# Substitutions in a minibinder against a bacterial DUF3303 domain-containing protein

Target sequence: MASYLMIWDINDAFVPVDPKERGEAYNMLLAMVKNDMEKGLTRAWGTFIGERTGYCLVEGTELEIMNLVQQYTPYVNFETHACASVEQAQEMVNALIGS

Starting binder, 94 residues: SLTELETELVRYLLELAEQIEELGDDEAAALADEIRDYLERFVETQDDDYLEEARRLAREIARDNPDNPEVRKRAEGLVHFISVALRDRRERRQ

Folding the sequences together gives this model.
């Protein structure tokens, strides 16, 4: 289990031109985001103001992250960054000091 | 009763089916109408078999309409979001 900072962006090829259809599609995706947050997988989520890009912080196994990406594919693209905690960073620093 | 995700998902699935009825030929429209019936039965019974049948029909629409991307994209959306629902429901039973 690890933390992942994910940068998401809307895949333009699947954005409806009609505003009502677009709103309905976005509403469905937001319902999925809220569900991921309810079950504790997504710990934080946000959109960058004025962009069709945003972030989320997800805690899970590599497989859980891969499956999450597939649930949003092809509507949303993701860039993923596996994250270490400050405690893990301290362990690495301690190893340097004791070398 | 349905979760919030299931409620929003069924609403969106019904909208996609309605759009196929408007955009497709008579055969696509008839299958989309059957999908709407299965979705309504799913709401009433919460029996996953109705979602499975709706997804099967959505795959048929996608296969049968390779040269109509407006219909095909919506049918593929039906397949995708029904699969999301089925996966979520399976996970909740565990």
């Amino acid at each position: 289990m690890a933390s992942y900072l994910m940068i998401w962006d809307i895949n333009d090829a699947f954005v409806p031109v009609d505003p009502k259809e677009r709103g309905e599609a976005y509403n469905m995706l937001l319902a999925m985001v809220k569900n991921d947050m309810e079950k504790g997988l997504t710990r934080a989520w946000g959109t960058f103001i004025g962009e069709r890009t945003g972030y989320c912080l997800v805690e899970g196994t590599e497989l859980e992250i891969m499956n999450l990406v597939q649930q949003y594919t092809p509507y949303v693209n993701f860039e993923t960054h596996a994250c270490a905690s400050v405690e893990q960073a301290q362990e690495m620093v301690n190893a340097l000091i004791g070398s | 009763s349905l979760t919030e995700l299931e409620t929003e998902l069924v609403r969106y699935l019904l909208e996609l089916a309605e759009q196929i009825e408007e955009l497709g030929d008579d055969e696509a429209a008839a299958l989309a109408d059957e999908i709407r019936d299965y979705l309504e039965r799913f709401v009433e019974t919460q029996d996953d078999d109705y979602l499975e049948e709706a997804r099967r029909l959505a795959r048929e629409i996608a296969r049968d309409n390779p040269d109509n991307p407006e219909v095909r994209k919506r049918a593929e959306g039906l397949v995708h979001f029904i699969s999301v629902a089925l996966r979520d429901r399976r996970e909740r039973r565990q």

All structures and binding effects described here, however plausible, were computed rather than measured.

## Serine in place of Arg11, arginine in place of Gln46

These binder substitutions were predicted to be advantageous, and the variant became the best design so far. Arg11, in helix 1, had made no steady contact, whereas serine hydrogen-bonded to target Glu24. Loop position 46 had no lasting partner before or after. The new bond was the likelier contributor, though the substitutions were not separated and binder Glu8 lost a hydrogen bond to target Asn27.

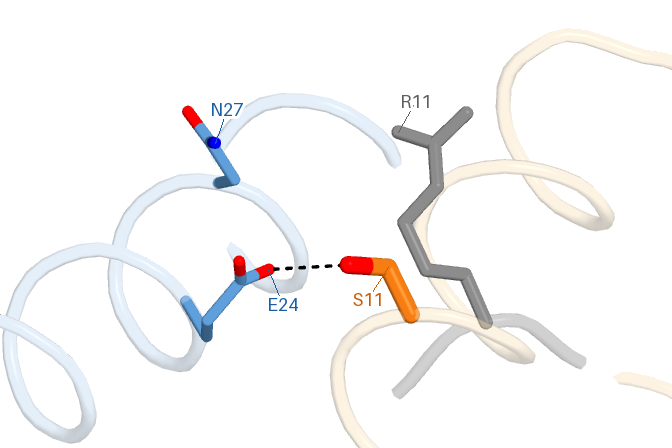
Serine in place of Arg11 near target Glu24 and Asn27, with the old side chain gray, the new one orange and target residues blue. The close-ups each come from a single predicted structure, whose polar contacts are dashed; only those that persist from model to model count as bonds in the text.

## Phenylalanine in place of Tyr12, arginine in place of Leu23

Computed binding went down, and neither helix 1 substitution was kept. Phenylalanine lay against target Glu24, Ala25 and Met28 just as tyrosine had, and Arg23 added a salt bridge to target Glu21. Binder Glu4 lost its salt bridge to target Lys34, but the contacts offered no clear explanation for the decline.

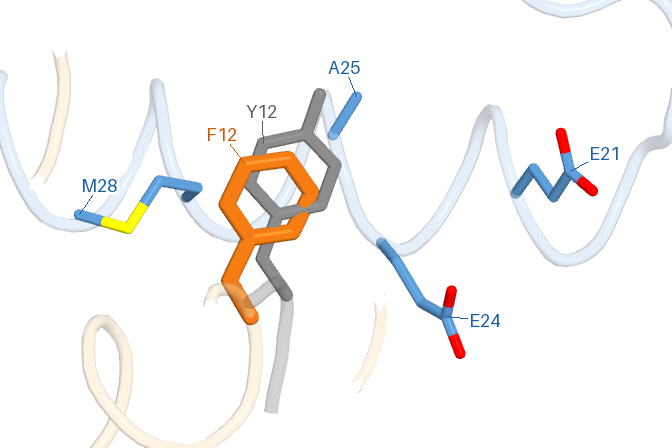
Phenylalanine in place of Tyr12, with target Glu21, Glu24, Ala25 and Met28.

## Threonine in place of His80, asparagine in place of Asp88

This helix 4 pair was predicted to destabilize the complex severely and was dropped. His80 had hydrogen-bonded to the backbone of target Gln71 and rested against both that residue and Tyr75. The shorter threonine reached only Tyr75. Asp88 had hydrogen-bonded to target Asn35, which asparagine merely grazed. Either lost bond could have been costly.

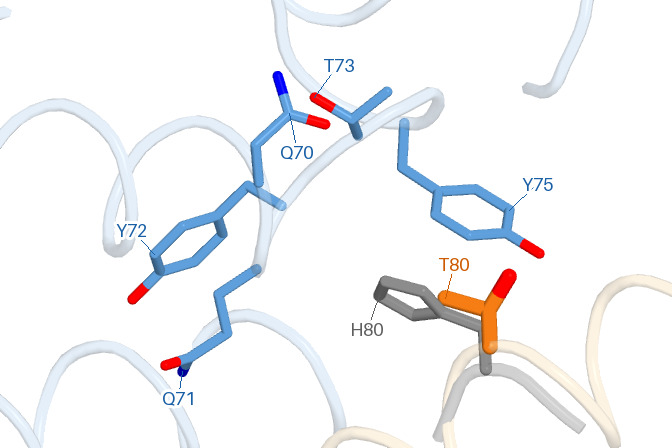
Threonine in place of His80, with target Gln70 to Thr73 and Tyr75.

## Aspartate in place of Glu4, glycine in place of Ser11, isoleucine in place of Val84

The variant was predicted to be damaging and was set aside. In helix 4, isoleucine kept valine's contact with target Met32 and also reached Gln71. In helix 1, however, the shorter Asp4 lost the salt bridge to target Lys34, and Gly11 had no hydroxyl to offer target Glu24. Glycine also tends to loosen helices, which may have added to the cost.

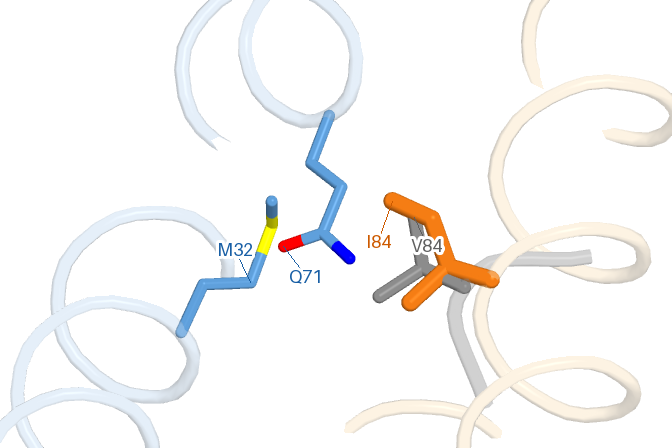
Isoleucine in place of Val84, with target Met32 and Gln71.

## Leucine in place of Glu8, leucine in place of Ser11, glycine in place of Arg74

Computed binding fell steeply, so the best design so far stood. Leu8 removed a negative charge near target Glu24 and still touched Ala31, though no longer Asn27. Leu11 gave up the hydrogen bond to target Glu24, and Gly74, in helix 4, gave up the salt bridge to target Glu21. Leaving these acidic residues without their partners probably outweighed any relief of repulsion.

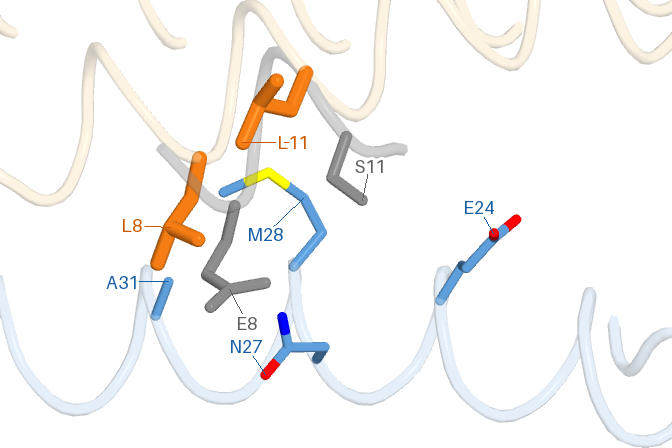
Leucines in place of Glu8 and Ser11, with target Glu24, Asn27, Met28 and Ala31.

## Glutamine in place of Glu4, methionine in place of His80

These substitutions were predicted to be highly damaging and were discarded. The binder could not be placed reliably on the target, so its new contacts were unknown. Glutamine lacks the charge that had paired with target Lys34, and methionine cannot donate histidine's hydrogen bond to the target Gln71 backbone. Both variants lacking His80 had fared very poorly, which suggested that it mattered, although each carried another substitution.

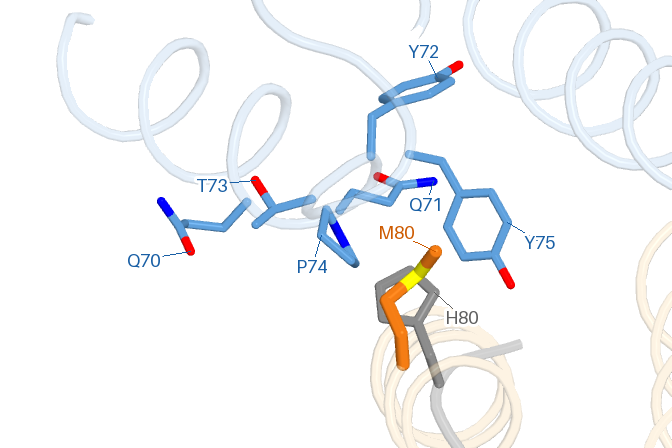
Methionine in place of His80, with target Gln70 through Tyr75.

## Isoleucine in place of Glu18, leucine in place of Gly77

A large drop in computed binding ruled this variant out. Glu18, in helix 1, had only brushed target Lys20, and isoleucine found no steady partner. Gly77, in helix 4, had just reached target Tyr75, while leucine pressed on Pro74 instead. Binder Tyr12 now bonded to target Tyr75, and binder Lys73 lost its hydrogen bond to the target Ala13 backbone. The rearrangement suggested that leucine was too bulky here.

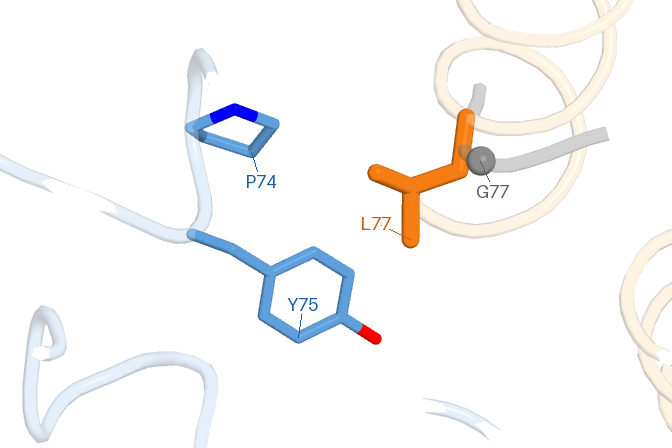
Leucine in place of Gly77, with target Pro74 and Tyr75.

## Isoleucine in place of Glu15, methionine in place of Lys73

The pair was predicted to destabilize the complex and was not retained. Glu15, in helix 1, had formed a salt bridge with target Lys20 while sitting near the like charges of Asp18 and Glu21. Isoleucine shed both attraction and repulsion, touching only target Glu24. In helix 4, Met73 still lay against target Phe14 but had no amine to bond with the Ala13 backbone. The loss of polar contacts may have contributed.

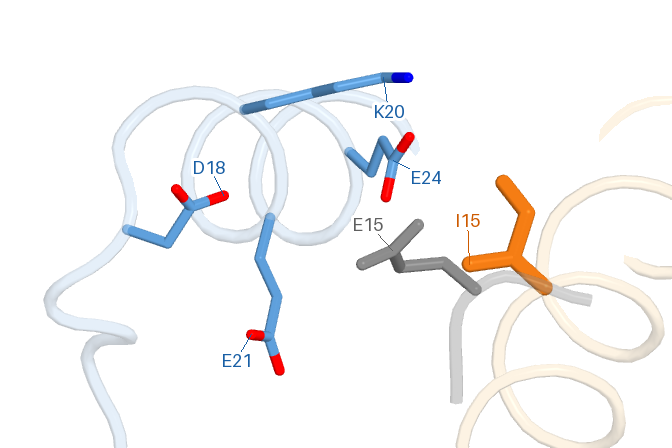
Isoleucine in place of Glu15, with target Asp18, Lys20, Glu21 and Glu24.

## Methionine in place of Leu5, tyrosine in place of Phe81

Here computed binding went down, and the best design so far was unchanged. Met5, in helix 1, stayed on target Ala31 and Met32 but exchanged Met28 for the polar Asn35. Tyr81, in helix 4, kept target Met28, Met32 and Tyr75 but lost Leu29. Both changes thinned the packing on a hydrophobic patch, where an added hydroxyl was probably a poor match.

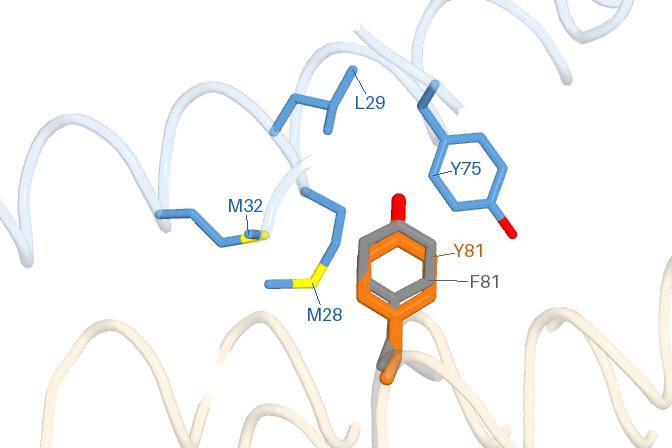
Tyrosine in place of Phe81, with target Met28, Leu29, Met32 and Tyr75.

## Alanine in place of Glu8, valine in place of Gln19

These helix 1 substitutions were predicted to stabilize the complex, giving a new best design so far. Glu8 had touched target Asn27 and Ala31 but held its charge close to Glu24. Alanine removed that repulsion and settled against target Met28. Val19 only skimmed target Glu21, on which glutamine had rested. Position 8 seemed the likelier source of the gain, and unlike the earlier Leu8 variant, this one preserved Ser11 and Arg74.

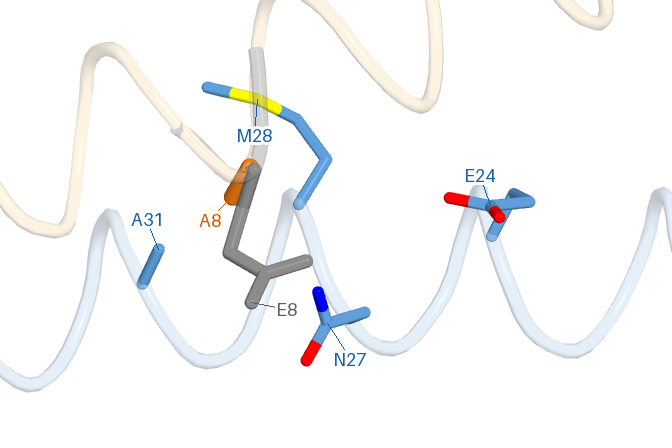
Alanine in place of Glu8, with target Glu24, Asn27, Met28 and Ala31.

## Phenylalanine in place of Tyr12, glycine in place of Ala58, alanine in place of Gly77

Computed binding went up, and all three were carried forward into the best design so far. Ala77 nestled against target Tyr75 and hydrogen-bonded to it through the binder backbone. A methyl group apparently fitted where leucine had not, and alanine also favors a helix. Phe12 kept tyrosine's contacts, and position 58, in helix 3, had no steady contact either way. Since Phe12 had also appeared in a weaker variant, Ala77 was the most plausible contributor, though it was never tested alone.

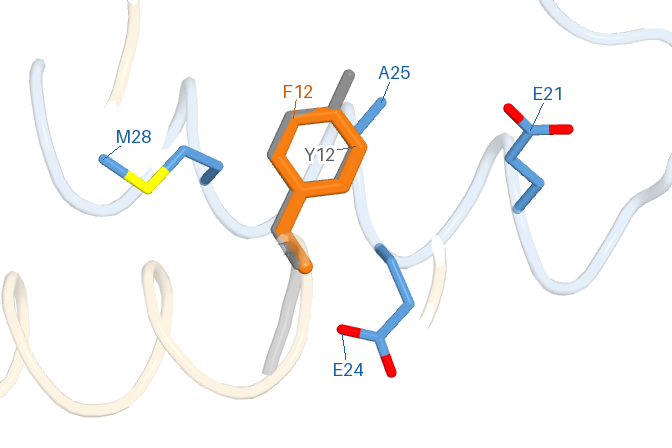
Phenylalanine in place of Tyr12, with target Glu21, Glu24, Ala25 and Met28.

## Valine in place of Glu15, arginine in place of Leu23

This variant was predicted to be tolerated, with no clear gain, and was not adopted. Valine stayed against target Glu21 and Glu24, losing both the salt bridge to Lys20 and the repulsion from Asp18, effects that may have cancelled. Arg23 found no steady partner this time. Binder Lys73 and Ala77 lost their hydrogen bonds to the target, so neither bond appeared indispensable.

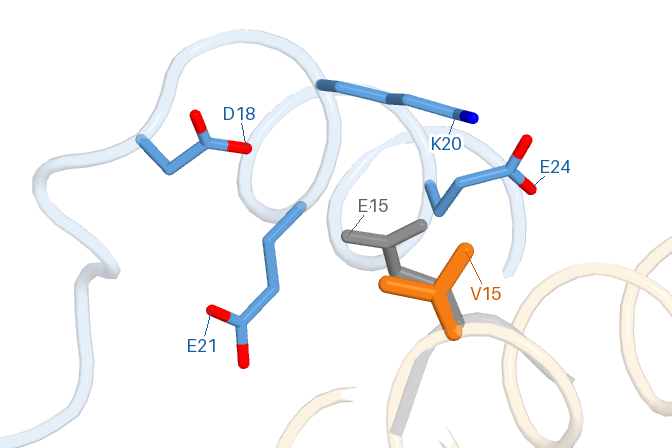
Valine in place of Glu15, with target Asp18, Lys20, Glu21 and Glu24.

## Serine in place of Phe12, glutamine in place of Glu76, proline in place of Asp88

Together these were predicted to be very damaging, and none was kept. Ser12 touched only target Glu24, uncovering Ala25 and Met28. Position 76, in helix 4, remained at the fringe of target Tyr75. Pro88 lost the hydrogen bond to target Asn35 and may have distorted helix 4, since binder Glu91 also lost its salt bridge to target Lys39. Both the missing ring and the proline were credible causes.

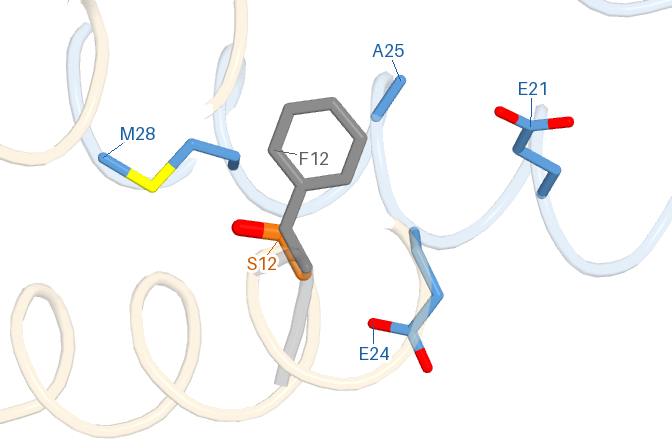
Serine in place of Phe12, with target Glu21, Glu24, Ala25 and Met28.

## Valine in place of Glu15, arginine in place of Lys73

Computed binding was essentially unchanged, and the best design so far stayed in place. Val15 again rested on target Glu21 and Glu24. Arginine reproduced lysine's hydrogen bond to the target Ala13 backbone and its contact with Phe14. Either long, basic side chain seemed to suit this loop, unlike the methionine in the earlier, weaker variant, although that one also differed at position 15.

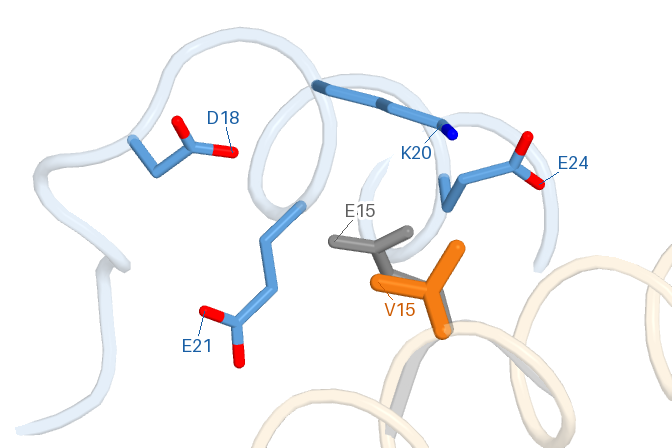
Valine in place of Glu15, with target Asp18, Lys20, Glu21 and Glu24.

## Aspartate in place of Glu4, aspartate in place of Glu18

Shortening both acids was predicted to be tolerated but brought no advantage, so the glutamates remained. Asp4 lost the salt bridge to target Lys34 and only grazed Ala31, while Asp18 lost a marginal contact with target Lys20. The Lys34 bridge therefore looked dispensable, which pointed to Gly11 or Ile84 as the liability in the earlier Asp4 variant.

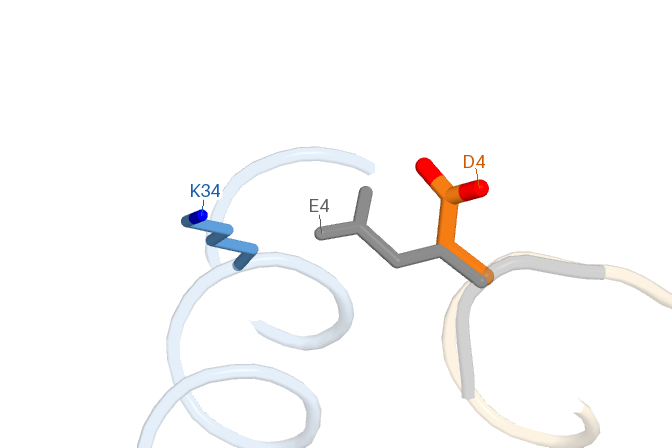
Aspartate in place of Glu4, with target Lys34.

## Isoleucine in place of Leu5, tyrosine in place of Arg74, arginine in place of Val84

The variant was predicted to destabilize the complex greatly and was rejected. No reliable bound arrangement emerged, leaving only the old contacts as a guide. Isoleucine altered the shape that had fitted target Met28, Ala31 and Met32, tyrosine removed the charge paired with target Glu21, and arginine put a large charged group where valine had met target Met32 and Gln71. Any of these could have been responsible.

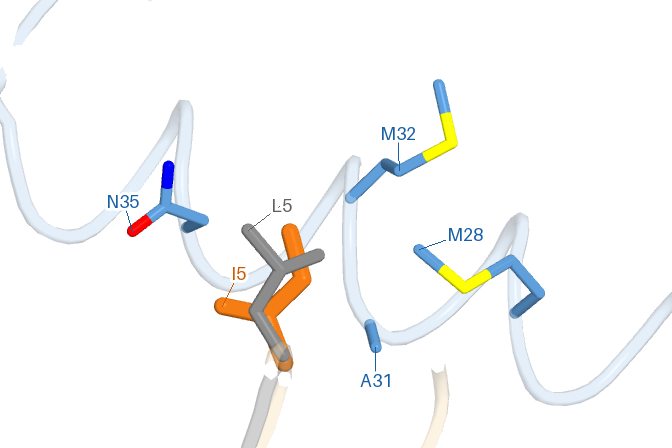
Isoleucine in place of Leu5, with target Met28, Ala31, Met32 and Asn35.

## The final design and what the predictions favored

The best design overall carried Ala8, Ser11, Phe12, Val19, Arg46, Gly58 and Ala77. It had a confidently modelled interface and was predicted to bind far better than the starting binder.

Final sequence: SLTELETALVSFLLELAEVIEELGDDEAAALADEIRDYLERFVETRDDDYLEEARRLGREIARDNPDNPEVRKRAEALVHFISVALRDRRERRQ

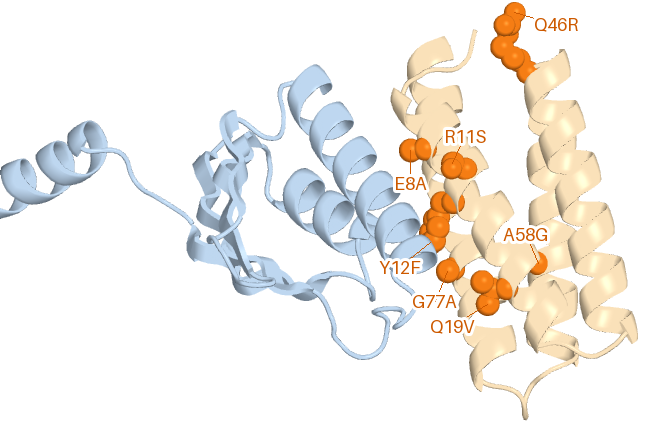
The whole final complex, with the target pale blue, the binder pale orange and side chains that differ from the start as orange spheres.

Because substitutions always came in groups, preferences at single positions remained inferences. The predictions favored a hydrophobic core from helices 1 and 4, with binder Leu5, Ala8, Leu9, Phe81, Val84 and an aromatic ring at position 12 covering the patch around target Met28 and Met32. Beside target Tyr75, they favored a small alanine at binder position 77, with His80 reaching the target Gln71 backbone.

Around that core, they favored binder Ser11 and Arg74 as partners for target Glu24 and Glu21, binder Asp88 for target Asn35, and lysine or arginine at position 73 for the target loop at Ala13 and Phe14. Binder Glu91 and Arg92 paired with target Lys39 and Glu38 but were never varied. Binder positions 4, 15 and 18 accepted some substitutions, and their contacts with target lysines seemed optional.

The predictions argued against an acid at binder position 8, bulk at 77, a small polar residue at 12, added polarity at 81 or 84, proline at 88, and replacing His80 or Arg74.